# Nanobody substitutions at a helical surface of enolase

The target was a eukaryotic enolase, the glycolytic enzyme that produces phosphoenolpyruvate, and the sequence used may represent only one domain. The site was a largely helical surface with exposed hydrophobic side chains, bordered by polar residues and a loop.

Target sequence: MTIQKVHAREIVDSRGNPTVEVEITTDKGMFRSAVPSGASTGAHEACELRDDDKSRYCGKGCLQAVKNVNTIIAPGLIGKDELKQAELDKMMCDLDGTKNKSKLGANAILGCSMAISKAAAARRGIPLYKYIA

Starting nanobody, 120 residues: QVQLQESGGGLVQAGGSLRLSCAASGSISNIIRMDWDRQAPGKQRELVATIFIEDLIFYADSVKGRFTISRDNAKNTVYLQMNSLKPEDTAVYYCNARALTVSGKVKEYWGQGTQVTVSS

In silico complex, binder last:
């Protein structure tokens, strides 16, 4: 059984900040993850991709990261085994090619990675916290 | 086996222009990303420009505004238009491709390089 669909969208979190939500569809259902808003402030490990369009969300929009998921990352995930977490994470990082994920965006990659983990936990029939521990 | 072929290098006067081409073999399927790198004598190889399949593009700061990366999907070819060339642009220019394999891994391909020499 494999990933059937991957779709990302920009959503607004409970504090009014935009972020990436990734939705993955398998035969077990649809699994959504929104990227935690705190990930954008880490200066030394990962680079969240923000649009810098001052007309939208004071430049904090993330439509480019959403586009990167839908058009670049998603084709590499469709048809793949969601149980292969480490392989899929490596594929996404290798496509980006940077240590801080600055080309595709750490938010784009993390959103996909978390949604894959949820789908995999559902396939194995265990709570997410056991799957990712 | 060599599956990327660079062309268009040569000798040019400062201020001049060159266009590099990189033709990818039809045997390379599912190319997601192509780069131009360069290596000057005594220097480490550096990334010059990147283009992804959806035309997400990046440039090194040293070439922004002077170089333009583009592609022709029908010919499976990537170009680097180099304008306002300077002597410090003298290097061997390499094409790189990153493709997704059937097993879901990223495979990296390199060309043999083409020499660009910019004289004063």
């Amino acid at each position: 059984m494999t990933i059937q669909k991957v779709h990302a969208r920009e959503i607004v979190d409970s504090r009014g900040n935009p972020t990436v939500e990734v939705e993955i569809t398998t035969d077990k259902g649809m699994f959504r993850s929104a990227v935690p808003s705190g990930a954008s402030t880490g200066a030394h490990e990962a680079c969240e991709l923000r649009d810098d369009d001052k007309s939208r969300y004071c430049g904090k929009g993330c439509l480019q990261a959403v586009k990167n998921v839908n058009t670049i990352i998603a084709p590499g995930l469709i048809g793949k085994d969601e149980l292969k977490q480490a392989e899929l994470d490596k594929m996404m990082c290798d496509l980006d090619g940077t240590k801080n994920k600055s080309k595709l965006g750490a938010n784009a990659i993390l959103g996909c990675s978390m949604a894959i983990s949820k789908a995999a936990a559902a396939r194995r029939g265990i709570p997410l916290y056991k799957y990712i521990a | 086996q060599v599956q990327l072929q660079e062309s268009g290098g040569g000798l040019v006067q400062a201020g001049g222009s060159l266009r590099l081409s990189c033709a990818a073999s039809g045997s390379i399927s599912n190319i997601i990303r192509m780069d131009w790198d360069r290596q000057a004598p005594g220097k480490q190889r550096e990334l010059v420009a990147t283009i992804f399949i959806e035309d997400l593009i990046f440039y090194a700061d040293s070439v922004k505004g002077r170089f333009t990366i583009s592609r022709d999907n029908a010919k499976n070819t990537v170009y680097l238009q180099m304008n306002s060339l300077k002597p410090e642009d003298t290097a061997v220019y390499y094409c790189n491709a990153r493709a997704l394999t059937v097993s879901g891994k990223v495979k990296e391909y390199w060309g043999q390089g083409t020499q660009v020499t910019v004289s004063s």

Numbering is sequential along each chain and follows no antibody scheme. All structures and binding outcomes were computed, and none was measured.

In the starting model, the binder's CDR1 lay against target L95 and D96, its CDR2 spanned target Q64, T71, I72, K103 and L104, and its CDR3 covered target M91, D94 and L95. Each trial altered the parent sequence, meaning the best design up to that point, and was compared with it. Substitutions always refer to the binder.

## The CDR2 edge and the backbone contacts

Trial 1 made the substitution L56G, removing a CDR2 leucine that packed against target Q64 and I72. The change was predicted to impair binding. No reliable pose emerged, probably because glycine left this patch uncovered and made the loop more flexible.

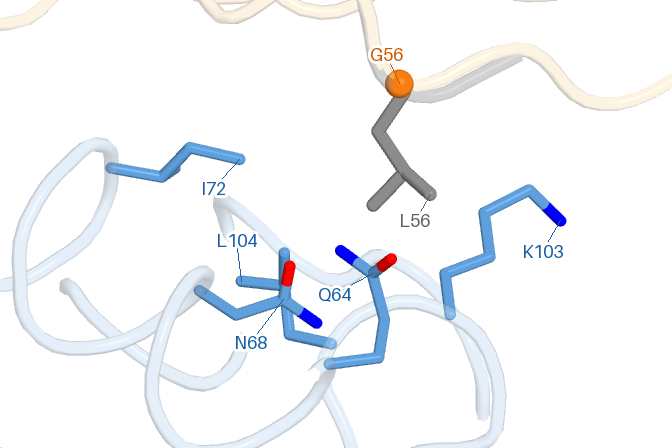
L56G overlaid on the parent pose near Q64, I72 and L104, with the old side chain gray, the new one orange and target residues blue. Each close-up shows one of several predicted models, with close polar atoms joined by dashes; the discussion ignores those that don't recur across predictions.

Trial 2 combined R33N, R98N and V106E. R33 had hydrogen-bonded to the backbone of target L95 and D96 and lain against the like-charged target K103. R98 had bonded to the backbone of target D94, and V106 had rested on target M91, D94 and L95. Predicted binding was reduced, and the placement became uncertain. Asparagine may have been too short to reach the backbone, while glutamate would have brought charge onto a partly hydrophobic, partly acidic patch.

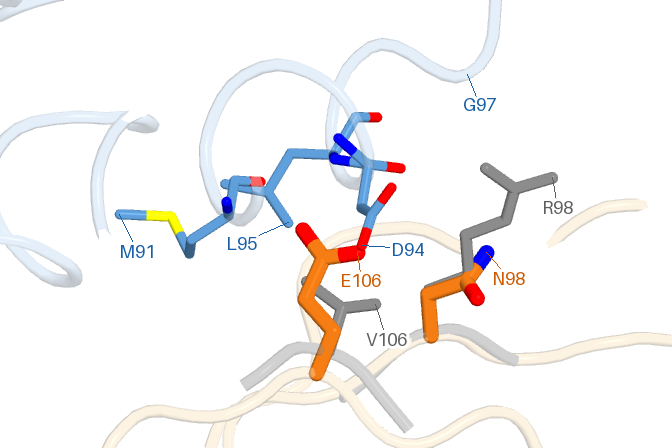
V106E and R98N overlaid on the parent pose beside target M91, D94 and L95.

## CDR3 and the neighbouring loops

Trial 3 introduced M34T, V102S and G104P. M34 had no consistent target contact, V102 grazed target K80, and G104 grazed target K80 and M91. Predicted binding was greatly improved, and this became the parent sequence.

The new proline packed against target E87 and L88, while T34 stayed out of steady contact and S102 still only brushed target K80. Binder I32 gained target I72, binder L100 gained target P75, and binder T101 formed a backbone hydrogen bond with target K80. Packing was lost between binder R33 and target K103, binder L100 and target M91, and binder V106 and target D94. Proline may have stiffened CDR3 while adding nonpolar surface, although its contribution was not isolated.

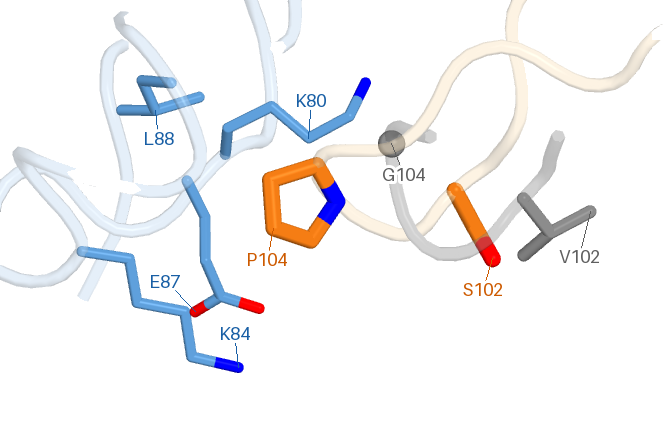
G104P and V102S with target K80, E87 and L88.

In trial 4, L56F, L100I and V106K replaced residues that packed, respectively, on target I72, on target P75, G76 and L95, and on target M91 and L95. The set was predicted to impair binding severely and gave no dependable pose. Lysine plausibly suited the hydrophobic patch poorly, and the other substitutions changed the shape of existing contacts.

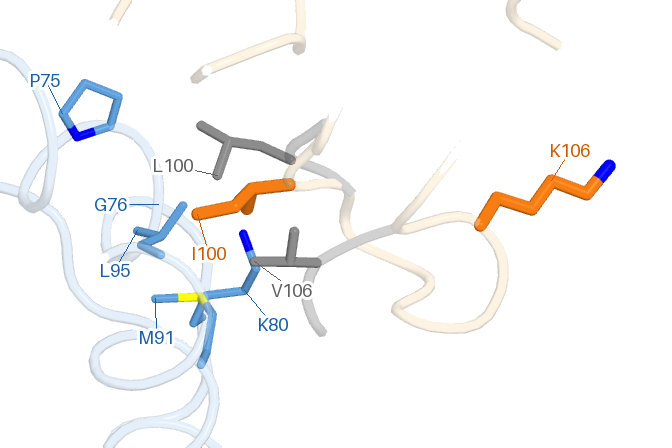
L100I and V106K overlaid on the parent pose near target P75, M91 and L95.

Trial 5 tested I32V, P104L and V106S, at positions touching target I72, target E87 and L88, and target M91 and L95, respectively. Predicted binding was sharply reduced, with no clear docking position. Smaller side chains at 32 and 106 may have thinned the packing, while leucine lacked the proline's backbone constraint.

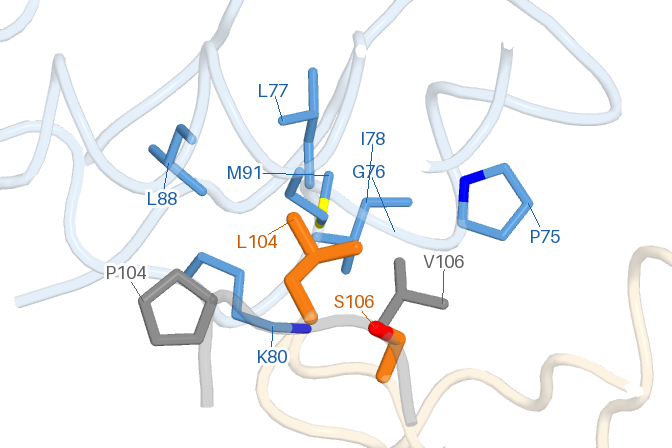
P104L and V106S overlaid on the parent pose near target K80, L88 and M91.

Trial 6 brought together R33Q, I53Y and S103G. R33 held its backbone bonds to target L95 and D96, whereas I53 only skimmed target T71 and I72, and binder S103 skimmed target K80. These changes were predicted to impair binding greatly. Without a trustworthy pose the cause remained open, though glutamine's shorter reach and tyrosine's bulk were candidates.

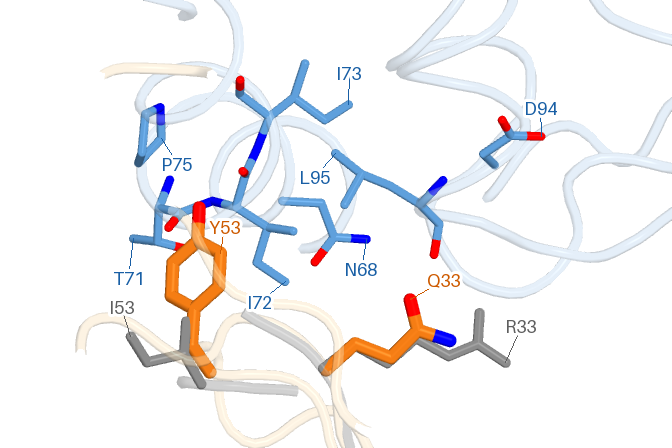
R33Q and I53Y overlaid on the parent pose near target T71, I72 and L95.

Trial 7 paired I32V and I53Y with S102N and V106I. I32 had packed on target I72 and V106 on target M91 and L95, while I53 and S102 lightly touched target T71 and I72 and target K80, respectively. Predicted binding was much reduced. The nanobody shifted, leaving V32 just touching target L95 and I106 just touching target M91 and L95. Y53 and N102 remained marginal. Even conservative replacements, it appeared, could accompany a loss of fit.

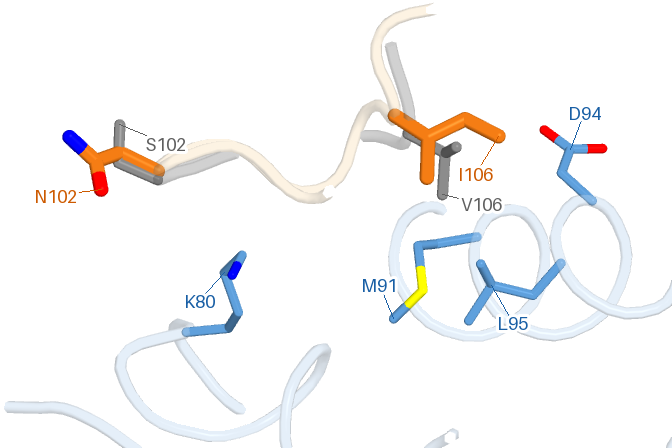
V106I and S102N with target K80, M91 and L95.

In trial 8, L56R, S103N and V106T altered the leucine on target I72, the serine grazing target K80 and the valine on target M91 and L95. A large reduction in predicted binding followed, and the pose was unresolved. Arginine and threonine both added polarity at hydrophobic contacts, which may explain the result.

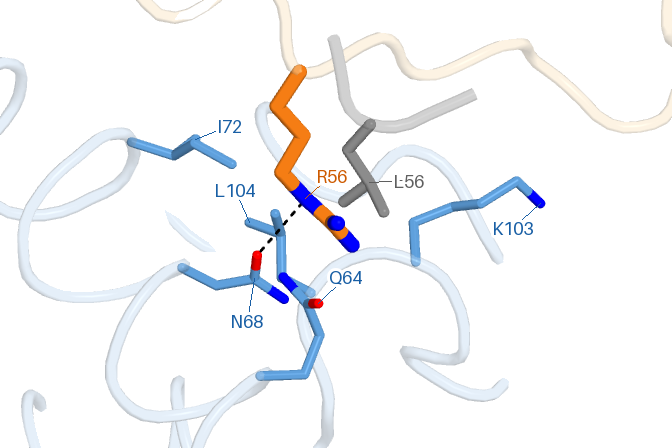
L56R with target Q64, I72, K103 and L104.

Trial 9 comprised R33M, E54D and P104S. The original residues had bonded to the backbone of target L95 and D96, packed on target T71, and packed on target E87 and L88, respectively. Predicted binding was strongly reduced, and no convincing complex formed. Methionine could not donate arginine's side-chain hydrogen bonds, and serine probably loosened CDR3.

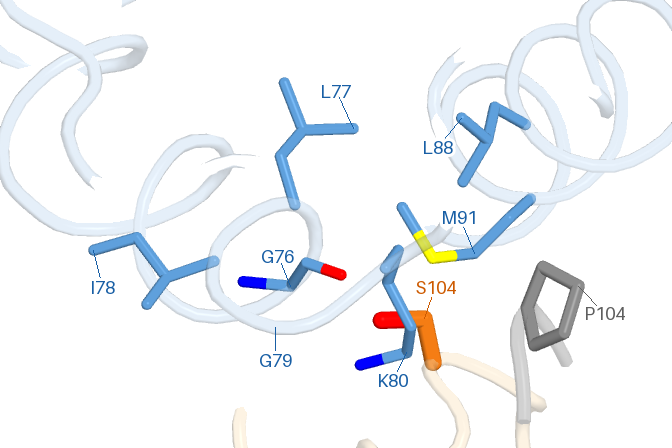
P104S overlaid on the parent pose near target K80, L88 and M91.

## The CDR2 turn and the CDR3 flank

Trial 10 made the single substitution I53S, where isoleucine had only brushed target T71 and I72. It was predicted to improve binding and was carried forward. Serine had no steady contact itself, but binder F52 gained packing on target L95 and binder D55 formed a salt bridge with target K67, while binder E54 lost its packing on target T71. The smaller, polar residue probably let the turn settle differently.

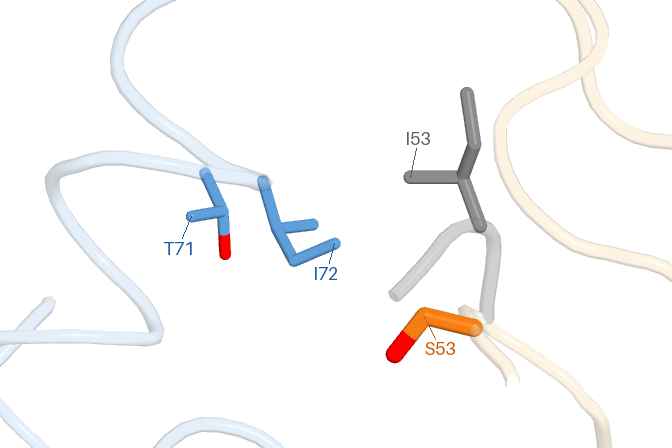
I53S with target T71 and I72.

Trial 11 applied S102G, K105D and V106G to CDR3. S102 had grazed target K80, K105 had grazed target E87 and M91, and V106 had packed on target L95. The combination was predicted to impair binding severely, leaving the pose uncertain. The glycines may have cost rigidity and packing, and aspartate could have been repelled by target E87.

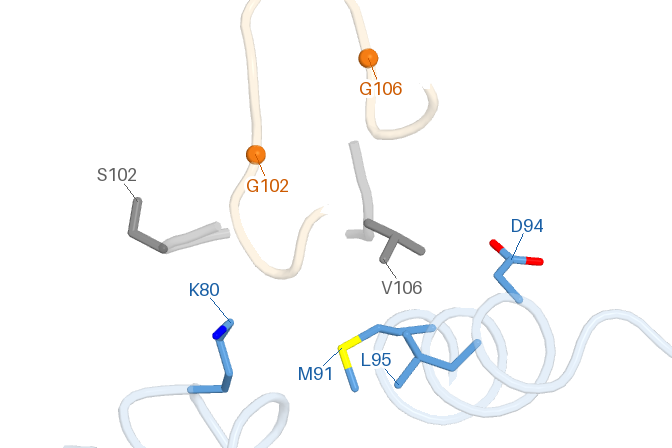
V106G and S102G overlaid on the parent pose near target K80, M91 and L95.

## The CDR2 face and its surroundings

Trial 12 introduced F52V, F58N and P104S. F52 had covered target I72, L95, K103 and L104, F58 had lain on target K103, and P104 on target E87 and L88. Predicted binding was greatly reduced, with no reliable placement. Losing the aromatic rings and the proline probably removed too much nonpolar surface.

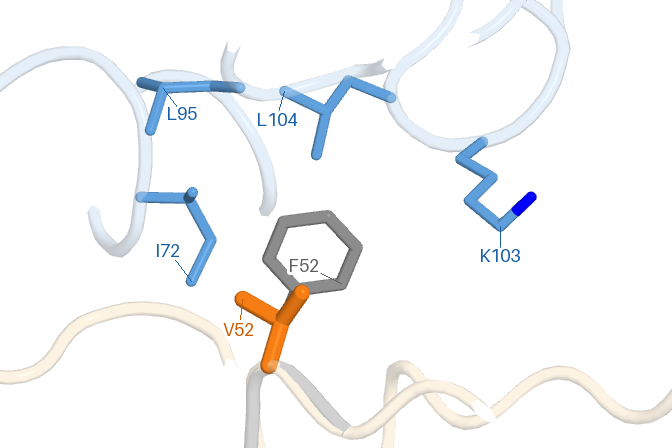
F52V overlaid on the parent pose among target I72, L95, K103 and L104.

Trial 13 tested L56N, F58H and A99Y. L56 now lightly touched target Q64, N68, I72, K103 and L104, F58 packed on target K103, and A99 had no stable contact. Predicted binding was again much reduced, and the model gave no firm pose. The more polar CDR2 may have covered the target less well, or tyrosine may have crowded CDR3.

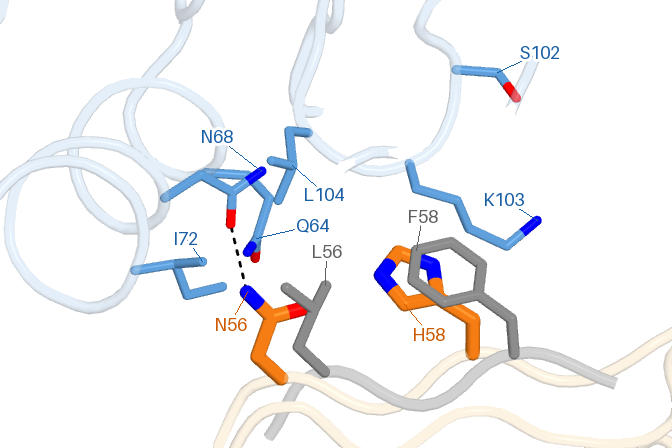
L56N and F58H with target Q64, I72, K103 and L104.

In trial 14, R33D, F52L and F58L replaced the arginine bonded to target L95 and D96 and the phenylalanines that both met target K103, with F52 also covering target I72, L95 and L104. They were predicted to impair binding heavily, and no credible pose remained. Aspartate might have complemented the lysine, but it could not donate bonds to backbone carbonyls, and leucine lacked a flat ring.

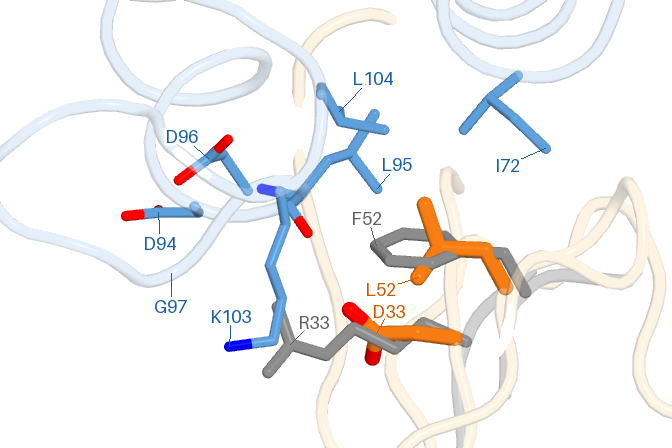
F52L and R33D overlaid on the parent pose near target I72, L95, D96 and K103.

Trial 15 combined L56F, F58W, R98H and T101Y. These positions had, respectively, skimmed the patch around target I72, packed on target K103, bonded to the backbone of target D94, and made a backbone bond with target K80. Predicted binding was sharply reduced, without a dependable pose. Larger rings may have crowded the interface, and histidine may have fallen short of target D94.

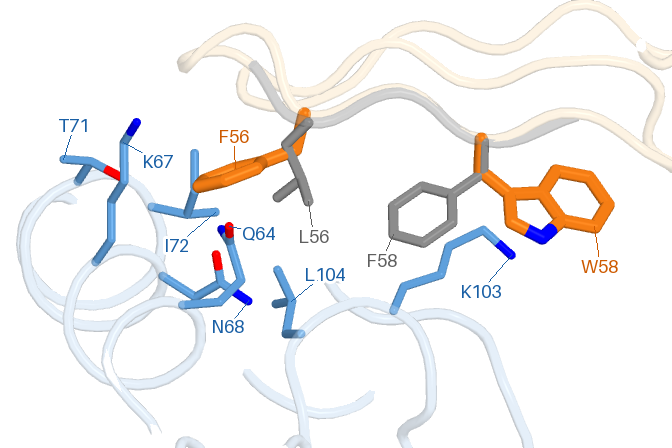
L56F and F58W overlaid on the parent pose near target Q64, I72 and K103.

Trial 16 made S53F, E54N, R98K and P104G. Neither S53 nor E54 had steady contacts, whereas R98 bonded to target D94 and P104 packed on target E87 and L88. The set was predicted to impair binding greatly, and the placement was uncertain. Renewed bulk at 53, loss of the guanidinium group and a more flexible CDR3 were all plausible causes.

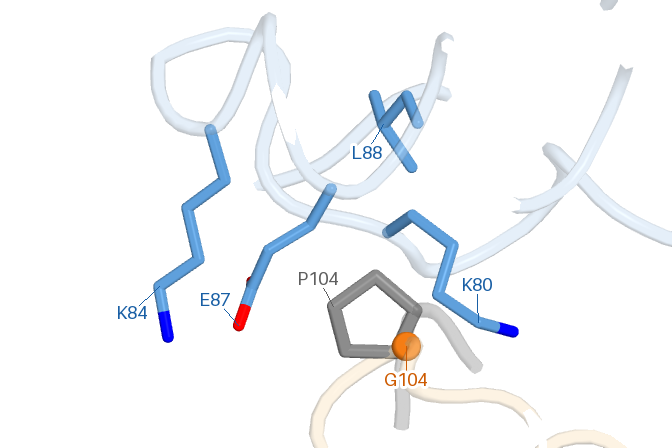
P104G with target K80, E87 and L88.

Trial 17 introduced I32A, E54N, L56M and K105R. I32 had packed on target I72, E54 lacked steady contact, L56 skimmed the patch around target Q64 and I72, and K105 grazed target E87 and M91. Predicted binding was improved, and the substitutions were retained.

N54 hydrogen-bonded to target N68 and T71 and packed on target I72, while M56 packed on target Q64 and N68. A32 only brushed target I72 and L95, and R105 remained peripheral. Binder T50 lost its packing on target K103, binder F52 its packing on target L95, and binder D55 its salt bridge. A closer CDR2 fit probably outweighed these losses, although no substitution could be credited alone, and E54N had also featured in trial 16.

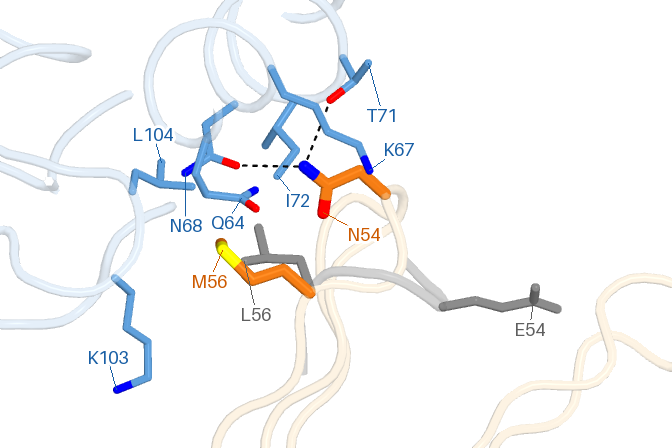
L56M and E54N with target Q64, N68, T71 and I72.

## The interface as a whole

The design from trial 17 was the best overall, with a confidently modelled interface and predicted binding greatly improved over the start. It carried I32A, M34T, I53S, E54N, L56M, V102S, G104P and K105R.

Final sequence: QVQLQESGGGLVQAGGSLRLSCAASGSISNIARTDWDRQAPGKQRELVATIFSNDMIFYADSVKGRFTISRDNAKNTVYLQMNSLKPEDTAVYYCNARALTSSPRVKEYWGQGTQVTVSS

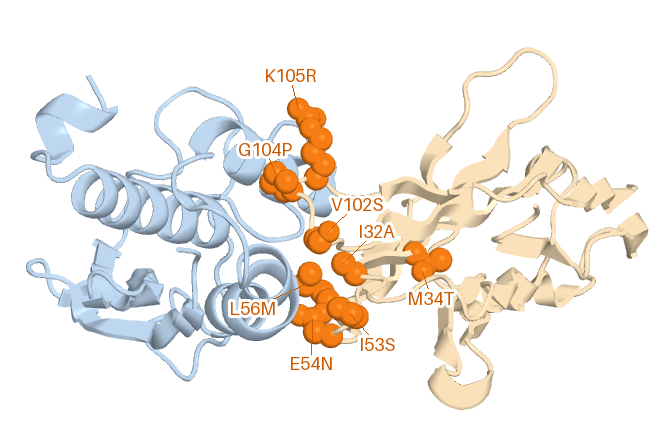
The whole final complex, with the target pale blue, the binder pale orange and side chains that differ from the start shown as orange spheres.

The predictions favored binder arginines at 33 and 98, long donors that reached the backbone of target D94, L95 and D96. In CDR2 they favored phenylalanine at 52 against target I72, K103 and L104, and at 58 against target K103. They also favored a small serine at 53, a neutral hydrogen-bonding amide at 54 facing target N68 and T71, and leucine or methionine at 56. In CDR3, the preferred arrangement placed L100 on target P75, G76 and L95, T101 in a backbone bond with target K80, P104 on target E87 and L88, and V106 on target M91, D94 and L95.

Only the preferences for serine over isoleucine at 53 and leucine over glycine at 56 rested on single substitutions. With that limit, the predictions argued against glycine at 56, bulky rings at 53 or 56, charge or polarity at 106, and replacement of the two arginines, the two phenylalanines or the CDR3 proline.